# Nanobody design against bacteriophage lambda head decoration protein D

The target was bacteriophage lambda head decoration protein D.

Target sequence: MTALSADRTTPRRERHKRHVPVGGAVKLYAGAMVGINAAGFLVPVTAVATLKAVARNERTVDNLLGANGAQVAETSLGTFRYENSASADLITRADIGSDAYGVDDQTVAKTSATNTRSVVGKIHDVDDQGVWVTFA

Starting nanobody, numbered sequentially along the chain: EVQLVESGGGLVQPGGSLRLSCVGSGRTGSIYFTGWYRQAPGQEPEFLARIFYDGDTLYADSVKGRFTISRDLAKSTVYLQMDYLKPEDTAVYYCNALDLETGKQAWGQGTQVTVSS

Predicted structure:
């Protein structure tokens, strides 16, 4: 166990893609918001406040009959459009730049609903088709 | 943690019906599905049905058309309606739930269902 005493060749990767082991007994749909749970496995965004590294799932992975990590999913960072909430949780242009919170695997809101939702990303833009969310 | 308690088991005649209940308590907000399994003595546990957080359901072929899973979100309760019961349905019935946050499944203690003439 030592600090460096010589130059290091440090490997580089692209930051926008990640391959993550999928949680047991879950199914991840292509295009869905997915996040990493406390056990380190990828699960769909739901009303769970502690999901991390939320991203877009690229391809459907059906792990309904599998154990934790039996399959791997590819996720992408970037800016993608998801469904807006209604009423008190409706995201408006005034919310651009603020955190988006996950309601389910395709729907975002502007509040945490009393710490029942995870931050999924930053609100990049809002239009009549939905909310553009940046996963970084 | 989620805690699950089954009830509603008992003795029923062939052709009869029972409704099992699975009451959840504790931290239920992260449950992805709640489902039912059964196990007869000397046999492997058998999956029966699941109801997912969004209301979608999944049934084993062996019980499709006779068993119905449903829920009452306000009571944190999942039901298994079992119709036209056969002696082969005799088993201990367990509910389980997947906690999406931890990736762990919680299990109830089981409720006995006996179908005999």
């Amino acid at each position: 166990m030592t600090a460096l005493s010589a130059d290091r060749t440090t490997p580089r990767r692209e930051r926008h893609k990640r391959h993550v082991p999928v949680g047991g007994a879950v199914k991840l749909y292509a295009g869905a918001m997915v996040g990493i749970n406390a056990a380190g496995f990828l699960v769909p965004v739901t009303a769970v406040a502690t999901l991390k590294a939320v991203a877009r799932n690229e391809r459907t992975v059906d792990n309904l009959l599998g154990a934790n990590g039996a399959q791997v999913a590819e996720t992408s960072l970037g800016t993608f459009r998801y469904e807006n909430s209604a009423s008190a949780d409706l995201i408006t242009r005034a919310d651009i730049g603020s955190d988006a919170y996950g309601v389910d695997d395709q729907t975002v809101a502007k509040t945490s609903a009393t710490n029942t939702r995870s931050v999924v990303g930053k609100i990049h833009d809002v239009d009549d088709q939905g909310v553009w969310v940046t996963f970084a | 943690e989620v805690q699950l308690v089954e009830s509603g088991g008992g003795l029923v005649q062939p052709g009869g019906s029972l409704r099992l209940s699975c009451v959840g308590s504790g931290r239920t907000g992260s449950i992805y599905f709640t489902g039912w399994y059964r196990q007869a003595p000397g046999q492997e546990p058998e999956f029966l049905a699941r109801i997912f957080y969004d209301g979608d359901t999944l049934y084993a072929d062996s019980v499709k058309g006779r068993f119905t899973i449903s829920r009452d979100l306000a009571k944190s309760t999942v039901y298994l309606q079992m119709d036209y019961l056969k002696p082969e349905d005799t088993a201990v019935y367990y509910c389980n739930a997947l906690d999406l946050e931890t990736g762990k499944q919680a299990w109830g203690q089981g409720t006995q269902v006996t179908v005999s003439s």

All structures and binding outcomes here came from a structure prediction model, and none was measured.

## CDR3 and CDR1

The first candidate made L98→D in CDR3, where the leucine packed against target A25. It was predicted to bind more weakly than the starting design, which remained the reference. The model could not place it with confidence, perhaps because a charge made a poor partner for alanine's methyl group.

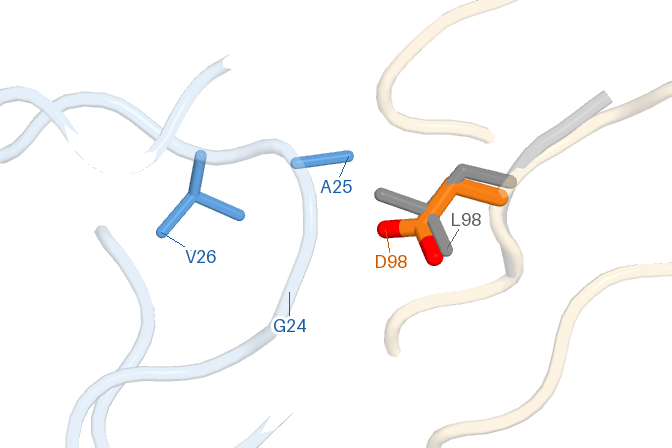
L98→D is shown near target G24, A25 and V26, with the old side chain gray, the new one orange and target residues blue. Here and below, any dashes link polar atoms that lie close in one sampled model; a bond that most other predictions lack is treated as absent in the text.

G103→I added a side chain in CDR3 where glycine had only grazed target N37 and N68. The calculation disfavored it and gave no reliable pose. Isoleucine branches close to the backbone, which may have been awkward here.

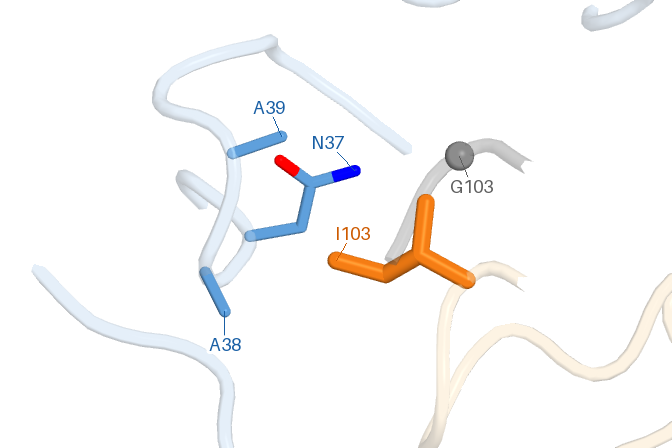
G103→I is shown beside target N37, A38 and A39.

In CDR1, S30→G removed a side chain that lightly touched target V48. Predicted affinity rose, and this candidate became the reference. Glycine kept the faint contact, while binder Y32 gained a hydrogen bond to the backbone of target K27. The smaller, more flexible residue may have let the loop settle better.

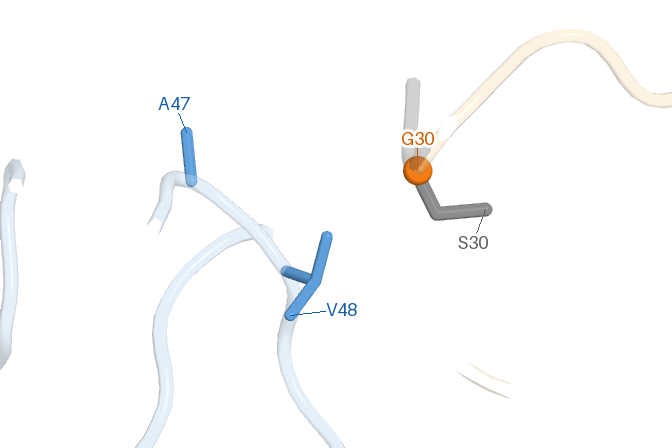
S30→G is shown beside target A47 and V48.

L100→Y altered a CDR3 residue that packed against target V43, P44 and T46 and made a backbone hydrogen bond to target N37. By the model, the candidate was far less likely to bind. No dependable pose emerged, suggesting that the ring was too large for the space leucine filled.

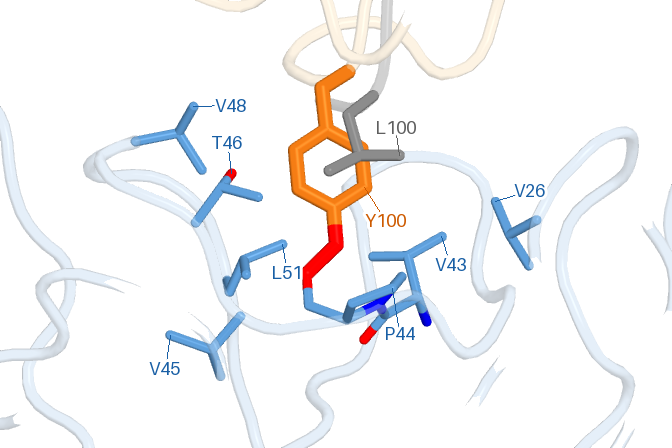
L100→Y is shown among target residues including V43, P44 and T46.

G103→D put a charge at the glycine that brushed target N37 and N68. Predicted affinity fell sharply, and the binder's placement became uncertain. Aspartate may have had to shed water without finding a compensating partner.

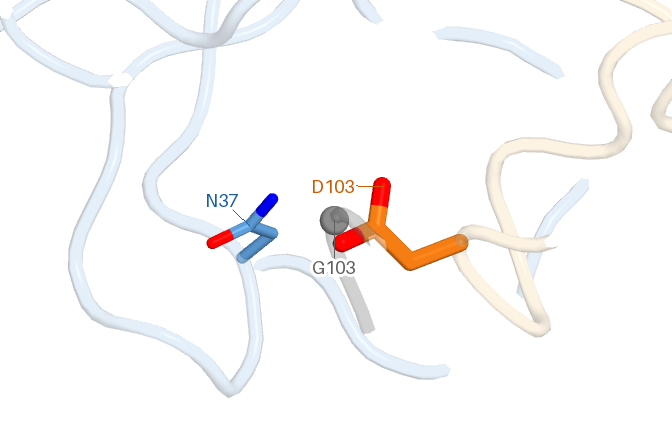
G103→D is shown beside target N37.

## CDR2 and the outer part of CDR3

Y53→F took the hydroxyl off a CDR2 tyrosine that rested against target T46. This candidate was predicted to bind more weakly. Phenylalanine scarcely reached that threonine, and binder Y32 lost its hydrogen bond to target K27. A wholly nonpolar side chain may have suited the position less well.

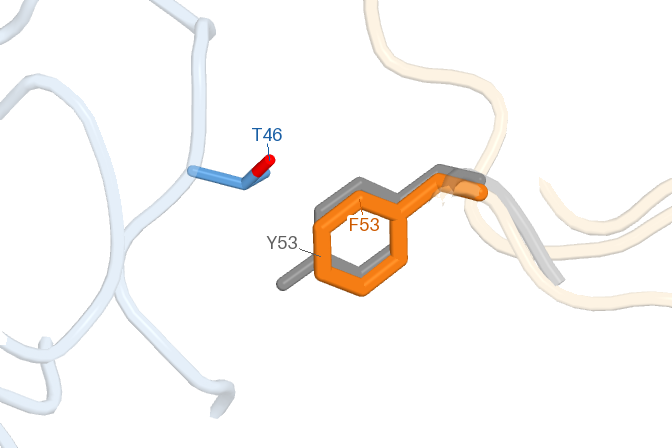
Y53→F is shown beside target T46.

T102→Y + G103→L enlarged two CDR3 residues with only marginal contacts, the threonine to target N37 and A39 and the glycine to target N37 and N68. The calculation favored the pair, and both were carried into the reference. Y102 packed against target A38, and L103 against target G23, F41 and V43. Binder Y53 gained a hydrogen bond to target D105 and binder E101 a backbone hydrogen bond to target N37, while binder F33 eased away from target A25. Covering more nonpolar surface probably helped, though neither mutation could be credited alone.

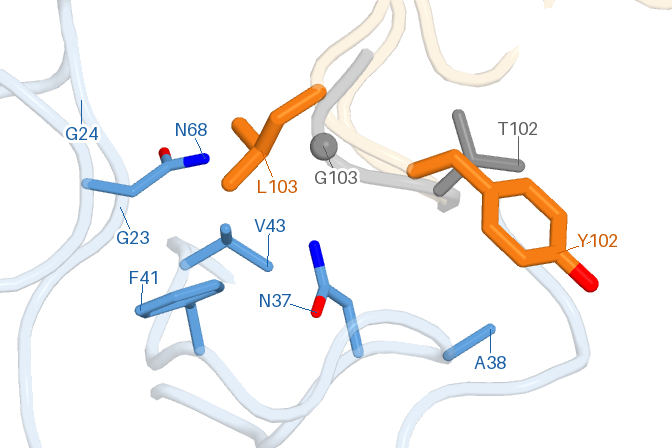
T102→Y + G103→L is shown with target residues including G23, A38, F41 and V43.

Y53→N then replaced the tyrosine that now hydrogen-bonded to target D105. The candidate was predicted to bind more tightly and took over as the reference. Asparagine gave up that bond and only skimmed target T46, so the contacts did not explain the gain.

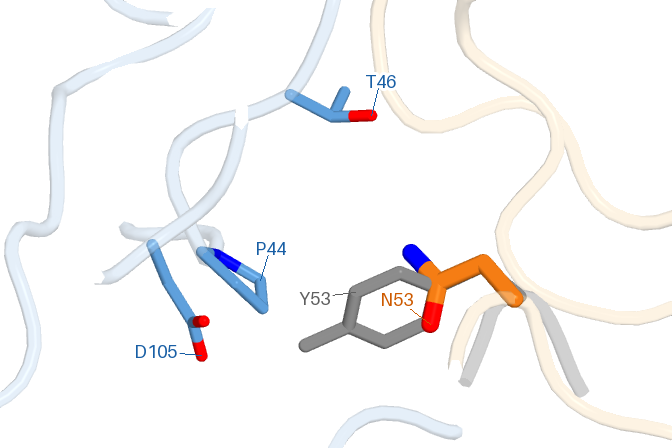
Y53→N is shown with target P44, T46 and D105.

K104→E reversed the charge of a CDR3 residue that had no persistent contact with the target. Predicted affinity was essentially unchanged, and the reference kept its lysine. Glutamate found no steady partner either, consistent with a position outside the interface.

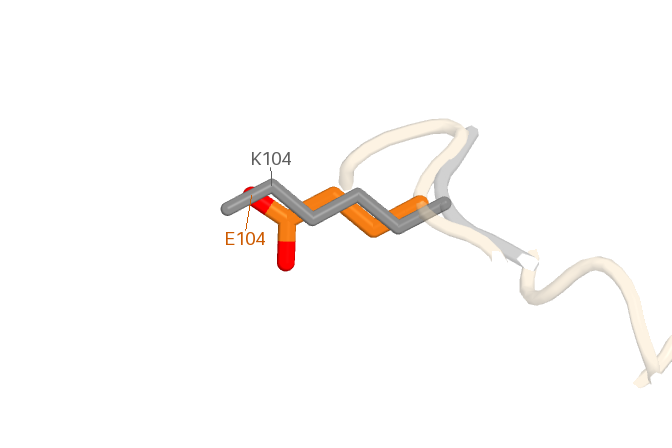
K104→E is shown, with no target residue close enough to be drawn.

## CDR1 and the center of CDR3

G30→I introduced bulk where the CDR1 glycine lay lightly against target T46, A47 and V48. The model rated this candidate much less likely to bind and could not settle on a pose. There was probably too little room for isoleucine, or the loop needed glycine's flexibility.

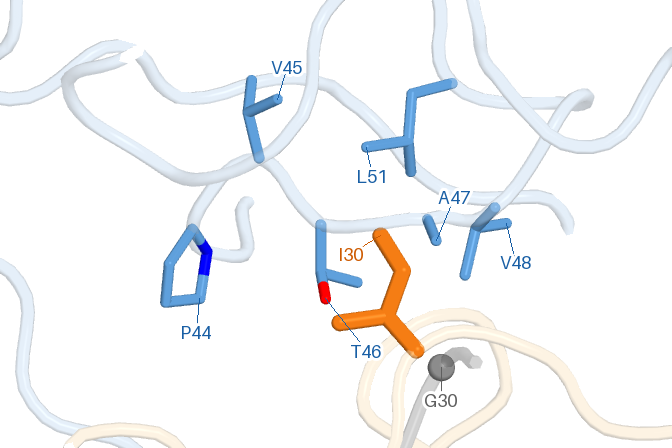
G30→I is laid onto the reference's pose, near target T46, A47 and V48.

Y32→K exchanged a CDR1 tyrosine that packed against target V26 and hydrogen-bonded to the backbone of target K27. It was strongly disfavored by the calculation, with no trustworthy placement. Lysine lacks the flat ring that covered the valine, and its charge may have been unwelcome near the target's lysine.

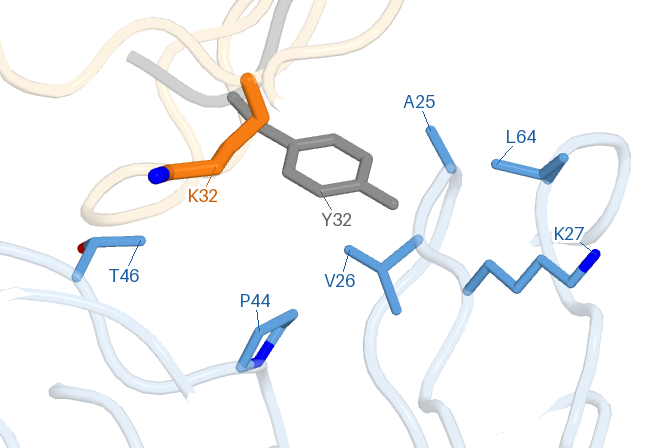
Y32→K is shown among target residues including V26, K27 and P44.

G30→L + F33→I changed two CDR1 residues, the glycine grazing target T46, A47 and V48 and the phenylalanine just touching target A25. Predicted affinity fell steeply, and the pose was left in doubt. Crowding at position 30 was plausible, but this candidate could not separate the two mutations.

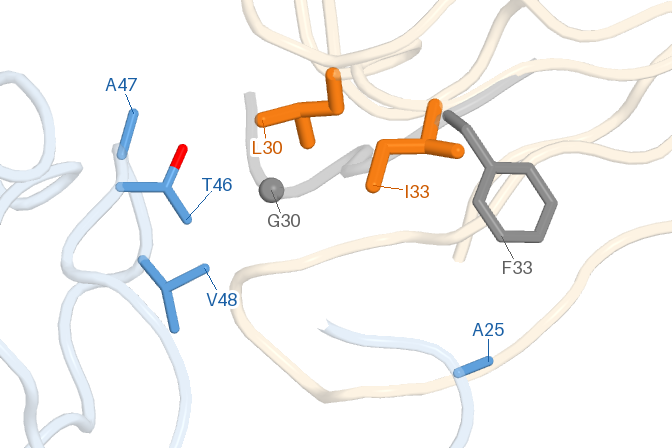
G30→L + F33→I is laid onto the reference's pose, near target A25, T46, A47 and V48.

Y102→T + L103→G restored the original CDR3 residues in place of those packing against target A38, G23, F41 and V43. The candidate was predicted to bind much more weakly. T102 and G103 returned to their faint contacts, and the nanobody shifted. Binder N53 gained a hydrogen bond to target T46, but binder Y32 lost its bond to target K27, and binder F52 and L100 stopped packing against target L64 and P44, respectively. The larger pair appeared to steady the interface well beyond its own contacts.

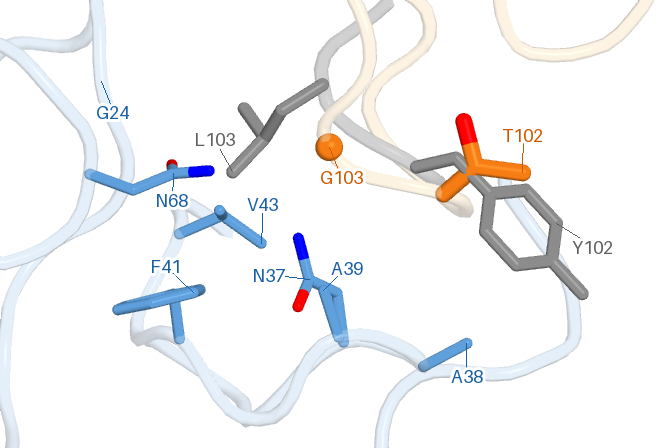
Y102→T + L103→G is shown with target residues including N37, A38, F41 and V43.

G30→L was next made alone, at the glycine bordering target T46, A47 and V48. By the model, binding was far less likely, and no pose was convincing. Leucine was therefore enough to account for the earlier double mutant's result, leaving the effect of F33→I unknown. As with isoleucine, crowding or lost flexibility was the likely cause.

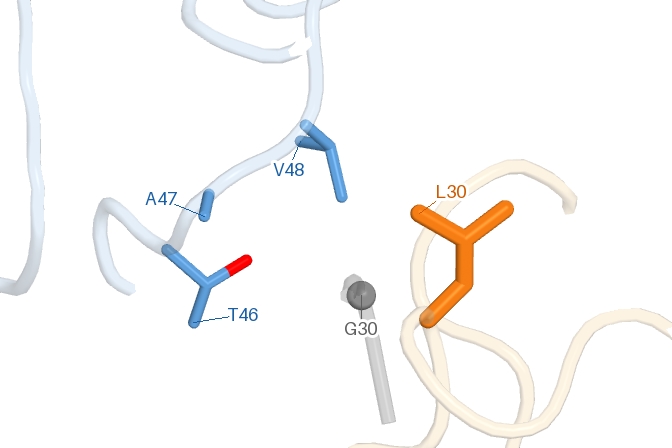
G30→L is shown beside target T46, A47 and V48.

E101→V changed a CDR3 glutamate whose backbone hydrogen-bonded to target N37 and A38. It also packed against target V48 and T50 and hydrogen-bonded to the latter. The calculation heavily disfavored the mutation and yielded no reliable complex. Valine is shorter and cannot hydrogen-bond through its side chain, and its branching may have disturbed the backbone pairing.

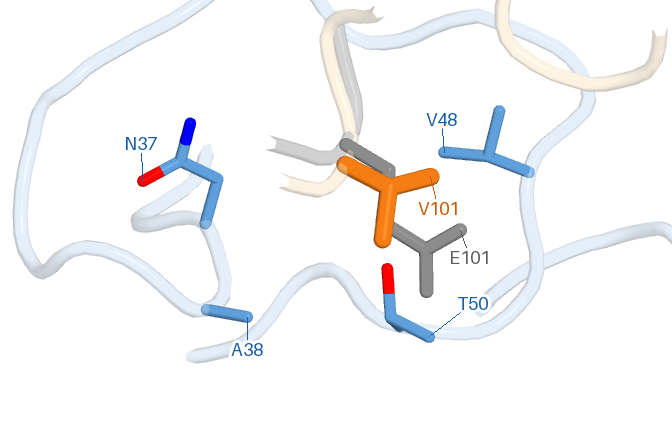
E101→V is shown with target N37, A38, V48 and T50.

## CDR2 and the flanks of the site

D54→N neutralized a CDR2 residue with no lasting target contact. Predicted affinity rose, making this candidate the reference. Asparagine lightly touched target Y29, and in CDR1 the backbone of binder G29 gained a hydrogen bond to that of target A47. The benefit may have been indirect, since the new contact at position 54 was so slight.

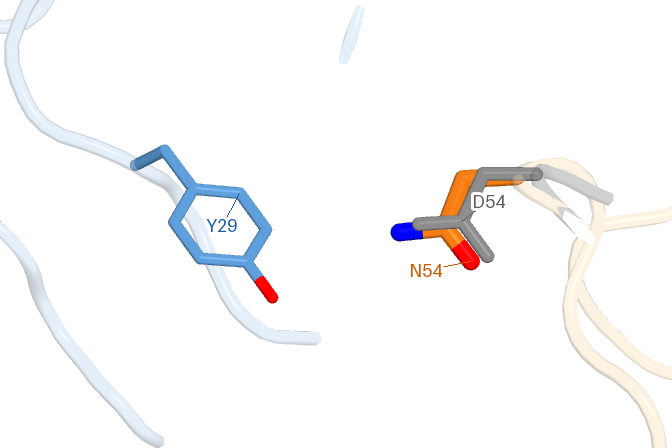
D54→N is shown beside target Y29.

F33→A + L103→G trimmed a phenylalanine that grazed target A25 and a leucine that packed against target G23, F41 and V43. The candidate was predicted to bind far more weakly. A33 made no steady contact, and G103 formed a backbone hydrogen bond to target N68. The nanobody moved, bringing its framework residues Y37 and F47 against target L64, with Y37 also reaching target L65. Binder G29 lost its bonds to target T46 and A47, and binder Y32 left target V26. Losing the leucine's packing was a likely contributor, though the mutations were not tested separately.

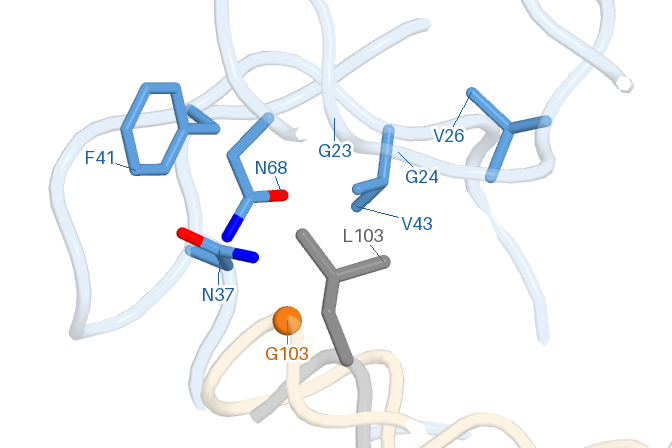
L103→G is shown with target residues including G23, F41, V43 and N68.

## What the target wants from a binder

The best design carried S30→G + Y53→N + D54→N + T102→Y + G103→L. It was predicted to bind much more tightly than the start, with a confidently modelled interface.

Final sequence: EVQLVESGGGLVQPGGSLRLSCVGSGRTGGIYFTGWYRQAPGQEPEFLARIFNNGDTLYADSVKGRFTISRDLAKSTVYLQMDYLKPEDTAVYYCNALDLEYLKQAWGQGTQVTVSS

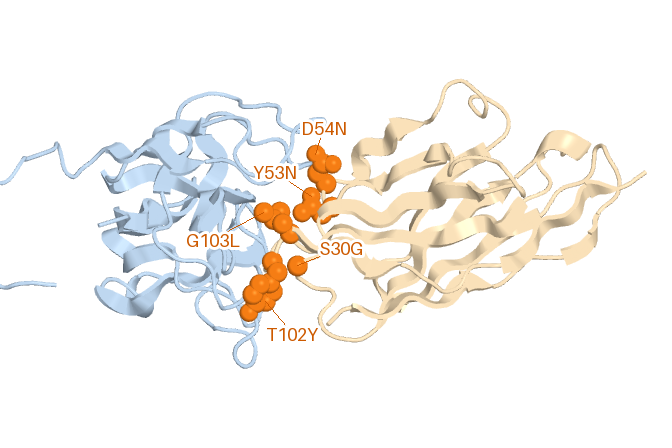
The final complex is shown with the target pale blue, the binder pale orange and the side chains that differ from the start as orange spheres.

The predictions favored an interface centered on CDR3. Binder L98 covered target A25, L100 fitted against target V43, P44 and T46, and E101 combined backbone bonds to target N37 and A38 with a hydrogen bond to target T50. Binder Y102 and L103, favored as a pair, extended the packing over target A38, G23, F41 and V43.

In CDR1, the model preferred glycine at 30, next to the G29 backbone that bonded to target T46 and A47. It also preferred tyrosine at 32, which covered target V26 and P44 and bonded to the backbone of target K27. In CDR2, binder F52 packed against target L64 but was never varied, and small, neutral, polar asparagines were favored at 53 and 54.

The calculations argued against bulk at binder position 30, aspartate at 98, lysine at 32, tyrosine at 100, phenylalanine at 53 and valine at 101. At 103, isoleucine and aspartate were disfavored beside T102, as were both double mutations that removed the leucine. Position 104 tolerated either charge.